Nanobody designs against a CopG family transcriptional regulator

An isoleucine flanked by a glutamate and an aspartate stands out in this site, a greasy side chain in a mostly helical, strongly acidic stretch. The target is a CopG family transcriptional regulator from a Betaproteobacteria bacterium, possibly just one domain of it, and the binder is a nanobody.

Target sequence: MNIGYVALTIPDDVVTWINGHFREIDRATAIGLLEDAVDEWDKPVEARLLRCLVIGARGDIDRLSDLVEELRIDNEDVILSGEYESRGGDLVKVRDLNEPLGDS

Starting nanobody: DVQLVESGGGLVQPGGSLRLSCAASESILSKYIMAWYRQGPGEQRELVAVITKGGLTSYADSVKGRFTISRDNAKNMVYLLMSNLRPEDTAVYYCNRVGHTPWGQGTQVTVSS

Co-folded model of the target and the binder:
């Protein structure tokens, strides 16, 4: 019943992104995976990292699960997956995910 | 390793109801996002319903409004209440944590006149 407190931990722009890019059947799972990441850490998970997770997943729920597990190890691969793309064999920063997701 | 045992399937007429149960060998279901899947004859296994640790649910369009997933963490159980059953719901139903590979034997649901 009190799911709202955990949903309030997930920023609105991230929830909106999930609803726009993940299959309807996967949306509870996507939110649940992010909630698990928040619950497993000693400190609040930054909105930037949550944005990196959902952007890096590219609507693929299995990929999101992999990225959440990677975050348990360290956050660098998660940041690379969300903010960077490979162009000509080089990693190039293409998004600043300290900013809210604007593309719904 | 946690083993999952599905039960509650059977033969039912169209429009009928069944409740499927999922029991775990260990008291750890509360730690996982849990789901029901189904596989009809000659079909791929498909995700039917999901429930998070906090109780948030999602459903496949084909079952929305007719099926309800629930969990009872104290009893270490997950349920699927199926109402207004249709012949196309005929399948073996499986319970699993989302993303986990080993499958139980499932429970057969047959909807036929």
């Amino acid at each position: 019943m009190n799911i709202g407190y955990v949903a309030l931990t997930i920023p609105d722009d991230v929830v909106t992104w999930i609803n726009g890019h993940f299959r309807e059947i996967d949306r509870a799972t996507a939110i649940g995976l992010l909630e698990d990441a928040v619950d497993e850490w000693d400190k609040p998970v930054e909105a930037r990292l949550l944005r990196c997770l959902v952007i890096g997943a590219r609507g693929d729920i299995d990929r999101l699960s992999d990225l959440v597990e990677e975050l348990r190890i360290d956050n660098e691969d998660v940041i690379l997956s969300g903010e960077y793309e490979s162009r000509g064999g080089d990693l190039v920063k293409v998004r600043d995910l300290n900013e809210p997701l604007g593309d719904s | 390793d946690v083993q999952l045992v599905e039960s509650g399937g059977g033969l039912v007429q169209p429009g009928g109801s069944l409740r499927l149960s999922c029991a775990a060998s260990e008291s750890i279901l509360s730690k996982y996002i849990m789901a029901w899947y189904r596989q009809g004859p000659g079909e791929q296994r498909e995700l039917v319903a999901v429930i998070t640790k906090g109780g948030l649910t999602s459903y496949a369009d084909s079952v929305k409004g007719r099926f309800t997933i629930s969990r009872d963490n104290a009893k270490n159980m997950v349920y699927l209440l199926m109402s207004n059953l249709r012949p196309e719901d005929t399948a073996v139903y499986y319970c699993n944590r989302v993303g986990h590979t080993p499958w139980g034997q499932g429970t057969q649901v047959t909807v036929s006149s």

All structures and binding outcomes here are computed, and none has been checked by experiment. Numbering runs sequentially along each chain and follows no antibody scheme. Mutations are always in the nanobody, and target residues are marked as such.

At the start, nanobody L47 and S58 lie against that isoleucine, target I25. Nanobody T52 and L56 meet target A28, and nanobody I33 covers target G32. On either side, nanobody K53 and K64 form salt bridges with target D36 and E24 respectively. Each design is made from, and compared with, the working design, the best so far.

1. The mutations are G to F at position 55 and S to R at position 58, both in CDR2. G55 has no steady contact, while S58 touches target I25 and hydrogen bonds to the backbone of target A28. The design is predicted to bind far more weakly, with no reliable pose. Arginine may be too long for a spot so near the target's backbone, though phenylalanine could share the blame. The starting nanobody remains the working design.

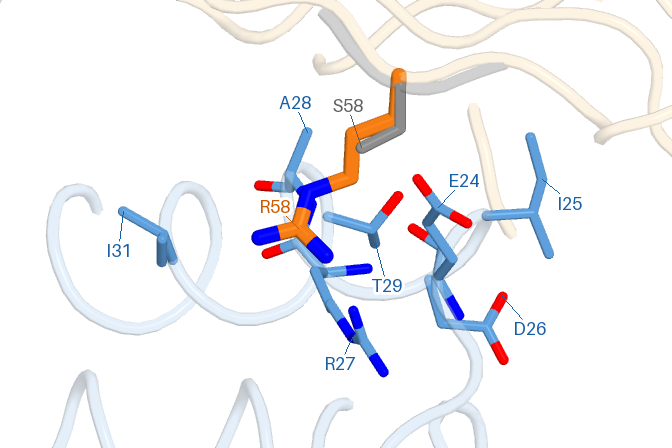
S to R at position 58, overlaid on the earlier pose near target I25 and A28, with the old side chain gray, the new one orange and target residues blue. Throughout, dashed lines are the polar contacts of just the one model drawn; the text follows the consensus of the predictions, so the two can differ.

2. This design combines G to N at position 55 with Y to Q at position 59. The glycine is free of the target, and the tyrosine only grazes target I25. The calculation strongly disfavors the pair and cannot place it confidently, so it is dropped. Such slight contacts do not explain the loss; the tyrosine may help support the CDR2 hairpin.

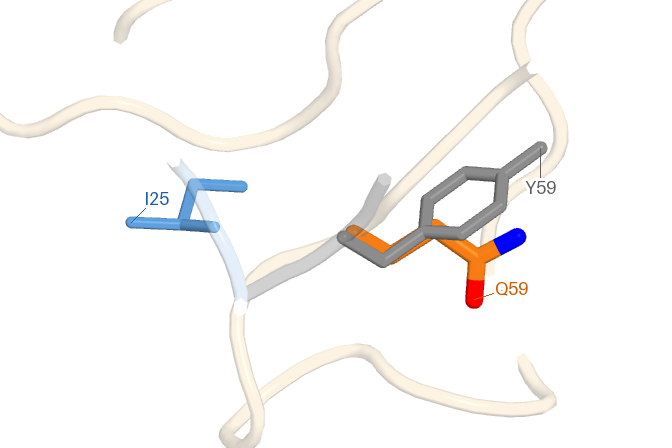
Y to Q at position 59, overlaid on the earlier pose beside target I25.

3. Next come G to R at position 54, in CDR2, and T to S at position 101, in CDR3. Neither old residue touches the target steadily. The result is expected to be a stronger binder and becomes the working design. R54 lies along target E35 and forms salt bridges with target E35 and D39, while S101 stays clear. A long cation reaching these carboxylates is the likely reason, although the two mutations are not tested apart.

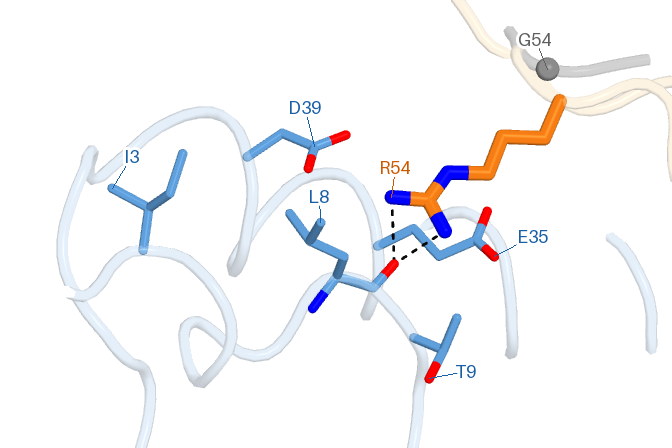
G to R at position 54, with target E35 and D39.

4. Here the mutations are I to S at position 28, in CDR1, and G to E at position 55, both replacing residues without lasting target contact. The calculation favors this design, and both mutations are carried forward. Neither new residue holds the target either, so contacts do not account for the gain. Position 55 evidently need not be glycine.

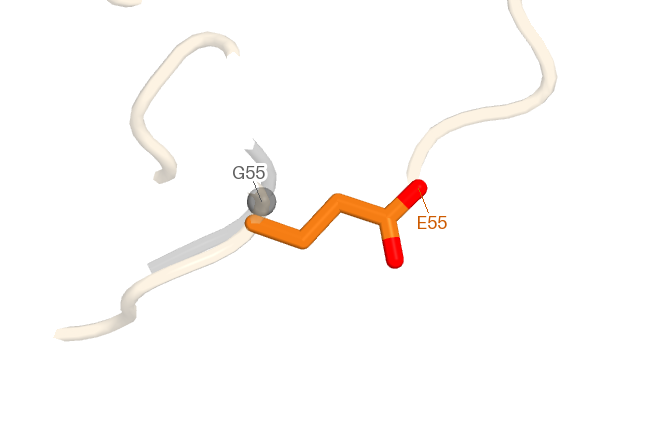
G to E at position 55, with no target residue close enough to draw.

5. R to W at position 54 is paired with S to E at position 58. R54 bridges to target E35 and D39, and S58 now hydrogen bonds to the backbone of both target E24 and A28. Predicted binding is much weaker, with no trustworthy pose, and the working design stays. Tryptophan cannot form salt bridges, and glutamate probably brings unwanted bulk and negative charge close to target E24.

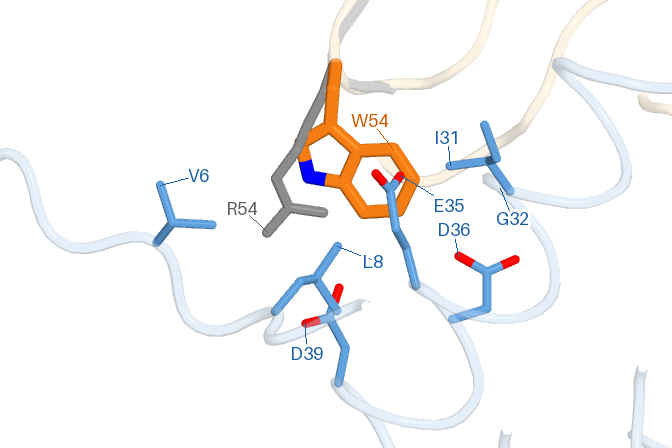
R to W at position 54, overlaid on the earlier pose near target E35, D36 and D39.

6. The mutations are S to D at position 58 and V to N at position 98, in CDR3. The serine bonds to the target's backbone, and the valine brushes target T29. A far weaker binder is expected, and it is set aside. No dependable pose emerges. Aspartate is fairly small, but it normally cannot donate a hydrogen bond as serine does, and its charge likely suits this acidic patch poorly.

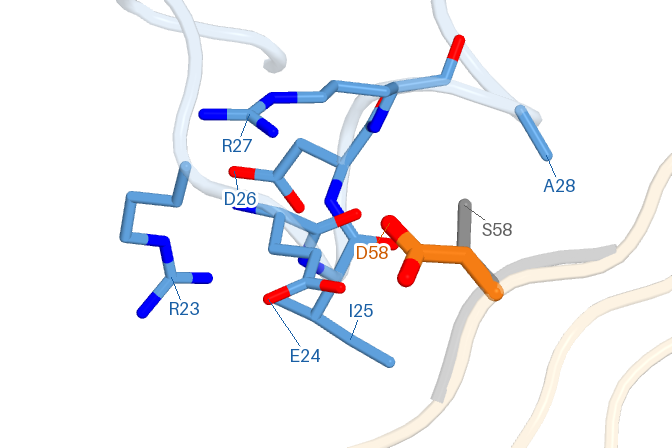
S to D at position 58, overlaid on the earlier pose near target E24, I25 and A28.

7. This design has R to D at position 54 and S to Y at position 58. The arginine pairs with target E35 and D39, and the serine nestles beside target I25. The design is heavily disfavored by the calculation and is not kept. Its placement is uncertain, but aspartate would be expected to repel the acids, and tyrosine would carry its hydroxyl well beyond the serine's position.

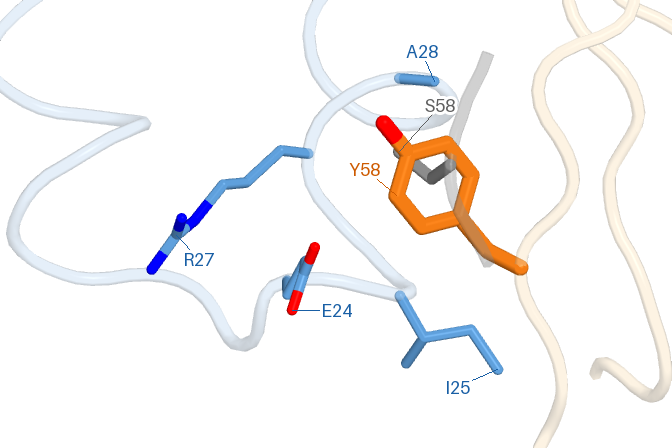
S to Y at position 58, with target E24, I25, R27 and A28.

8. V to A at position 50 comes with R to N at position 54. V50 lightly touches target I25, A28 and T29, and R54 holds its salt bridges. The variant is predicted to bind much more weakly and has no convincing pose, leaving the working design unchanged. Asparagine lacks arginine's charge and reach. Yet the starting nanobody docks with glycine there, so a gap left by the smaller alanine may also matter.

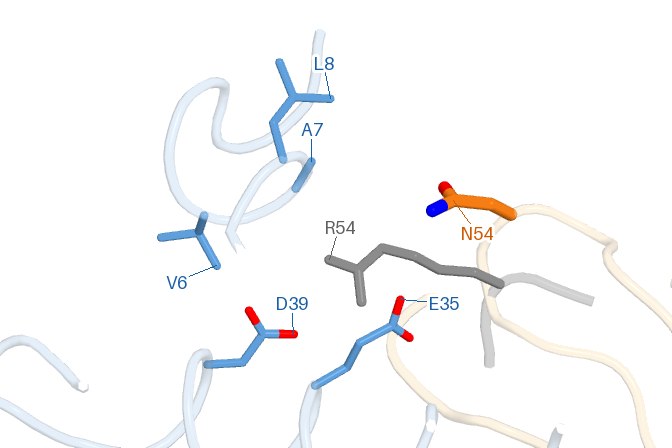
R to N at position 54, with target E35 and D39.

9. The mutations are V to G at position 50 and K to P at position 53. The valine skims the target, while the lysine now bridges to both target D36 and D39. The calculation goes strongly against the design, which finds no reliable pose and is discarded. Proline removes the charge and restricts the backbone, and glycine may loosen the preceding strand, so CDR2 could lose both shape and attraction.

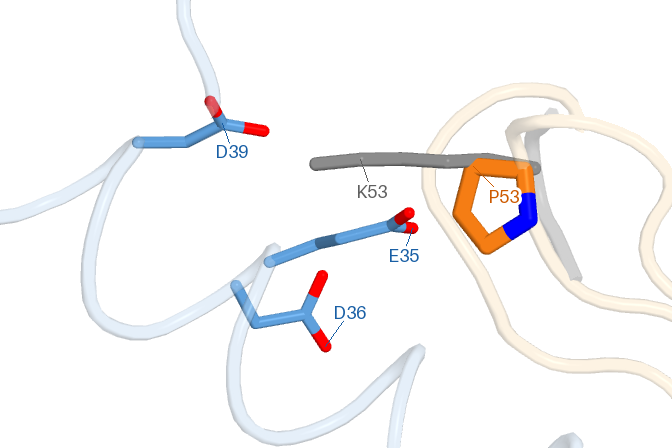
K to P at position 53, overlaid on the earlier pose near target E35, D36 and D39.

10. Here R to Y at position 54 joins S to T at position 58. The old residues engage target E35 and D39 and the backbone of target E24 and A28, respectively. This is expected to be a much weaker binder, cannot be docked with confidence, and is left behind. Threonine keeps a hydroxyl, but its extra methyl may crowd the site. The simultaneous loss of arginine's charge leaves that unsettled.

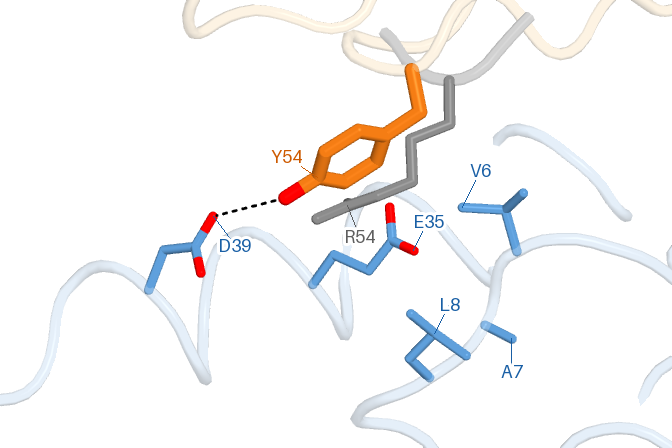
R to Y at position 54, with target E35 and D39.

11. This design carries I to V at position 33, in CDR1, and V to F at position 98. I33 rests against target G32 and L33, and V98 just reaches target T29. Predicted binding falls sharply, with no credible pose, so neither mutation is retained. Target G32 has no side chain, and valine may be too short to cover it well. Phenylalanine may also be too bulky beside target T29.

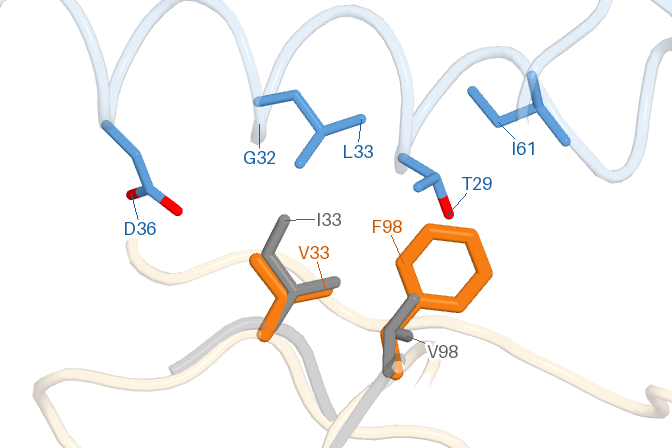
I to V at position 33 and V to F at position 98, overlaid on the earlier pose near target T29, G32 and L33.

12. The mutations are T to V at position 52 and T to F at position 57. T52 sits against target A28, which T57 only brushes. The calculation disfavors them by a wide margin and gives no firm pose, so the working design stands. Valine has threonine's shape without its hydroxyl, which might help brace the loop. Alternatively, the aromatic ring at 57 may obstruct a close approach.

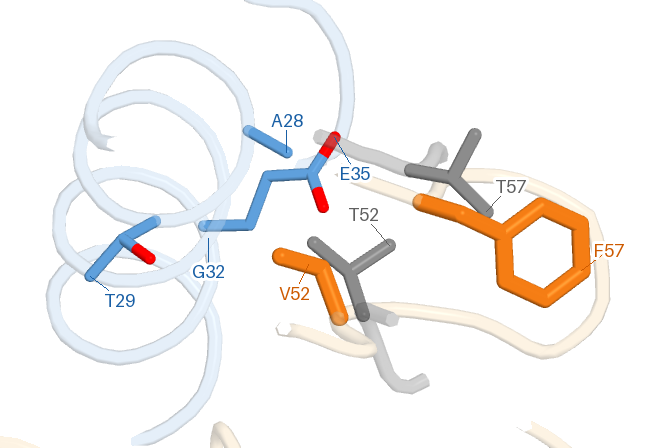
T to V at position 52 and T to F at position 57, with target A28, T29 and G32.

13. L to K at position 56 is combined with T to S at position 57. The leucine covers target A28 and I31, and the threonine lies at the edge of target A28. The design is predicted to bind far more weakly and is dropped, lacking a dependable pose. Although the target is acidic overall, this patch is nonpolar, so lysine is probably a poor substitute. Serine's share is unknown.

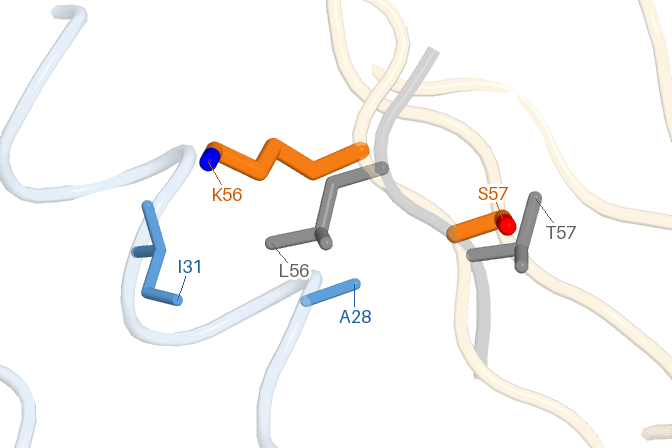
L to K at position 56 and T to S at position 57, with target A28 and I31.

14. The mutations are K to R at position 31, in CDR1, and G to M at position 99, in CDR3. K31 grazes target D36, and G99 makes no steady contact. Tighter binding is predicted, and this becomes the working design. R31 remains marginal, but M99 settles against target I61 and S65. Elsewhere, the backbones of nanobody E55 and T57 gain hydrogen bonds to target N2, and nanobody L56 meets target Y5. Methionine's added nonpolar contact is a plausible cause, though it is not isolated.

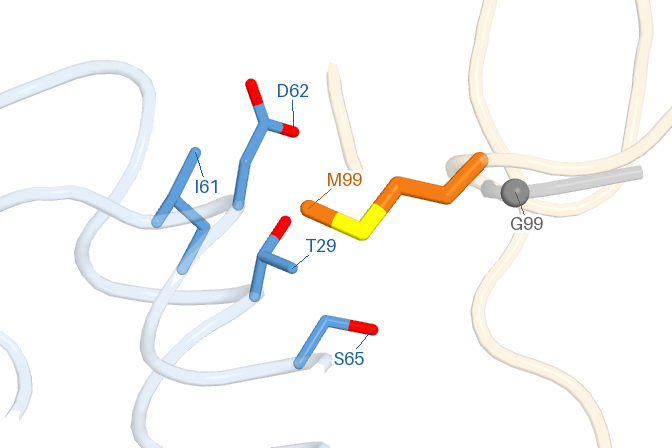
G to M at position 99, with target T29, I61, D62 and S65.

15. V to T at position 50 accompanies R to K at position 54. The valine skims target I25, A28 and T29, and the arginine bridges to target E35 and D39. A weaker binder is expected, and the working design is kept. T50 makes the same light contacts. K54 still touches target E35 but bridges only to target D39. Nanobody K53 loses its bridge to target D39, and the backbone bonds to target N2 disappear. Arginine's broad charged group probably spans both acids better than lysine's amine, though threonine may contribute.

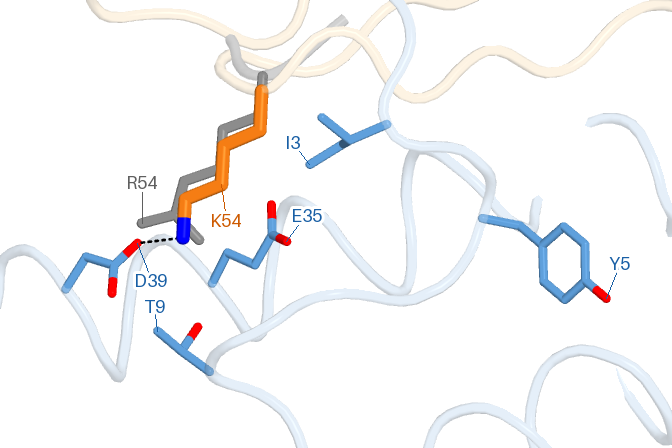
R to K at position 54, with target E35 and D39.

16. This design has S to G at position 58 and Y to S at position 59. S58 bonds to the backbone of target E24 and A28, and Y59 brushes target I25. It is strongly disfavored by the calculation and is not adopted. G58 only skims target I25 and A28, while S59 stays marginal. Nanobody M99 gains target L33, but the links to target N2 and Y5 are lost. Small size alone seems insufficient at 58, where the hydroxyl probably anchors CDR2, although losing the tyrosine may matter too.

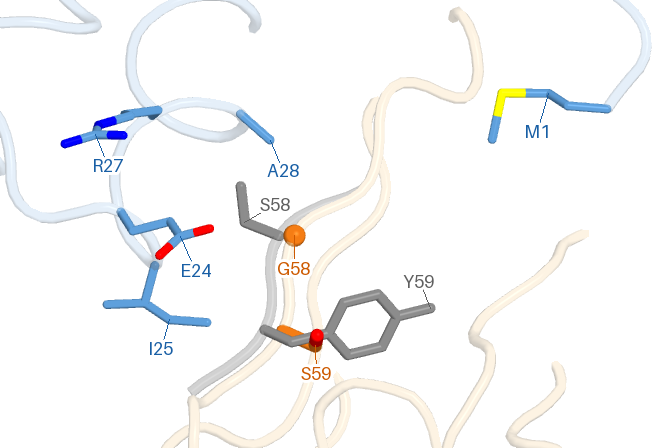
S to G at position 58 and Y to S at position 59, with target E24, I25 and A28.

17. The mutations are K to R at position 53 and S to F at position 58. The lysine pairs with target D36 and D39, and the serine bonds to the target's backbone beside I25. Binding is predicted to be far weaker, with no reliable pose, and the working design stays. Arginine preserves the charge, so the likelier cause is phenylalanine, which is bulky and has no hydroxyl.

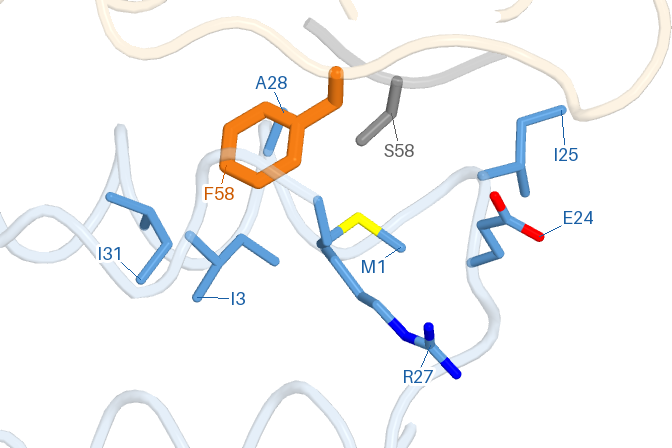
S to F at position 58, with target E24, I25, A28 and I31.

The best overall is design 14, which has a confidently modelled interface and is predicted to bind far more tightly than the start. It carries I to S at position 28, K to R at 31, G to R at 54, G to E at 55, G to M at 99 and T to S at 101.

Final nanobody: DVQLVESGGGLVQPGGSLRLSCAASESSLSRYIMAWYRQGPGEQRELVAVITKRELTSYADSVKGRFTISRDNAKNMVYLLMSNLRPEDTAVYYCNRVMHSPWGQGTQVTVSS

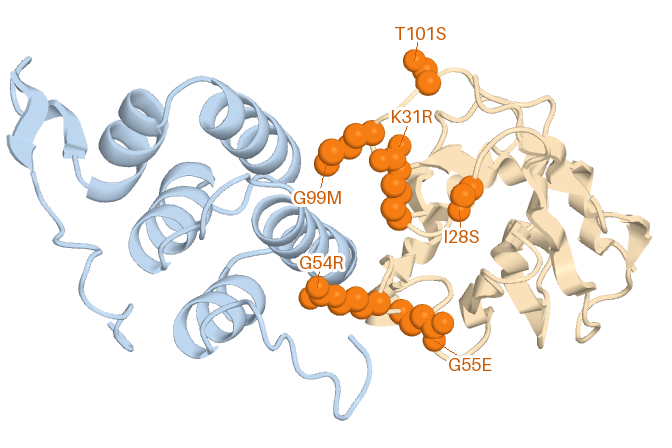
The whole final complex, with the target pale blue, the nanobody pale orange and side chains that differ from the start as orange spheres.

The predictions favor a binder that grips this target mainly through CDR2, with positive charge flanking a snug, largely nonpolar center. K53 and R54 face target E35, D36 and D39, with arginine preferred at 54, while K64 pairs with target E24. In the center, S58 offers a small hydroxyl to the backbone of target E24 and A28. Every design that replaces it is strongly disfavored, though each also carries another mutation.

Around it, the predictions favor L47 against target I25, T52 against target A28 and G32, I33 over target G32 and L33, and L56 against target M1, Y5, A28 and I31. T57 hydrogen bonds to target M1 and N2. From CDR3, V98 meets target T29, and the long, nonpolar M99 reaches target I61 and S65.

Since mutations come in pairs, the cautions are inferences. The calculations argue against bulk, charge or a missing hydroxyl at 58, neutral or acidic replacements for K53 and R54, charge at 56, and smaller side chains at 33, 50 and 59.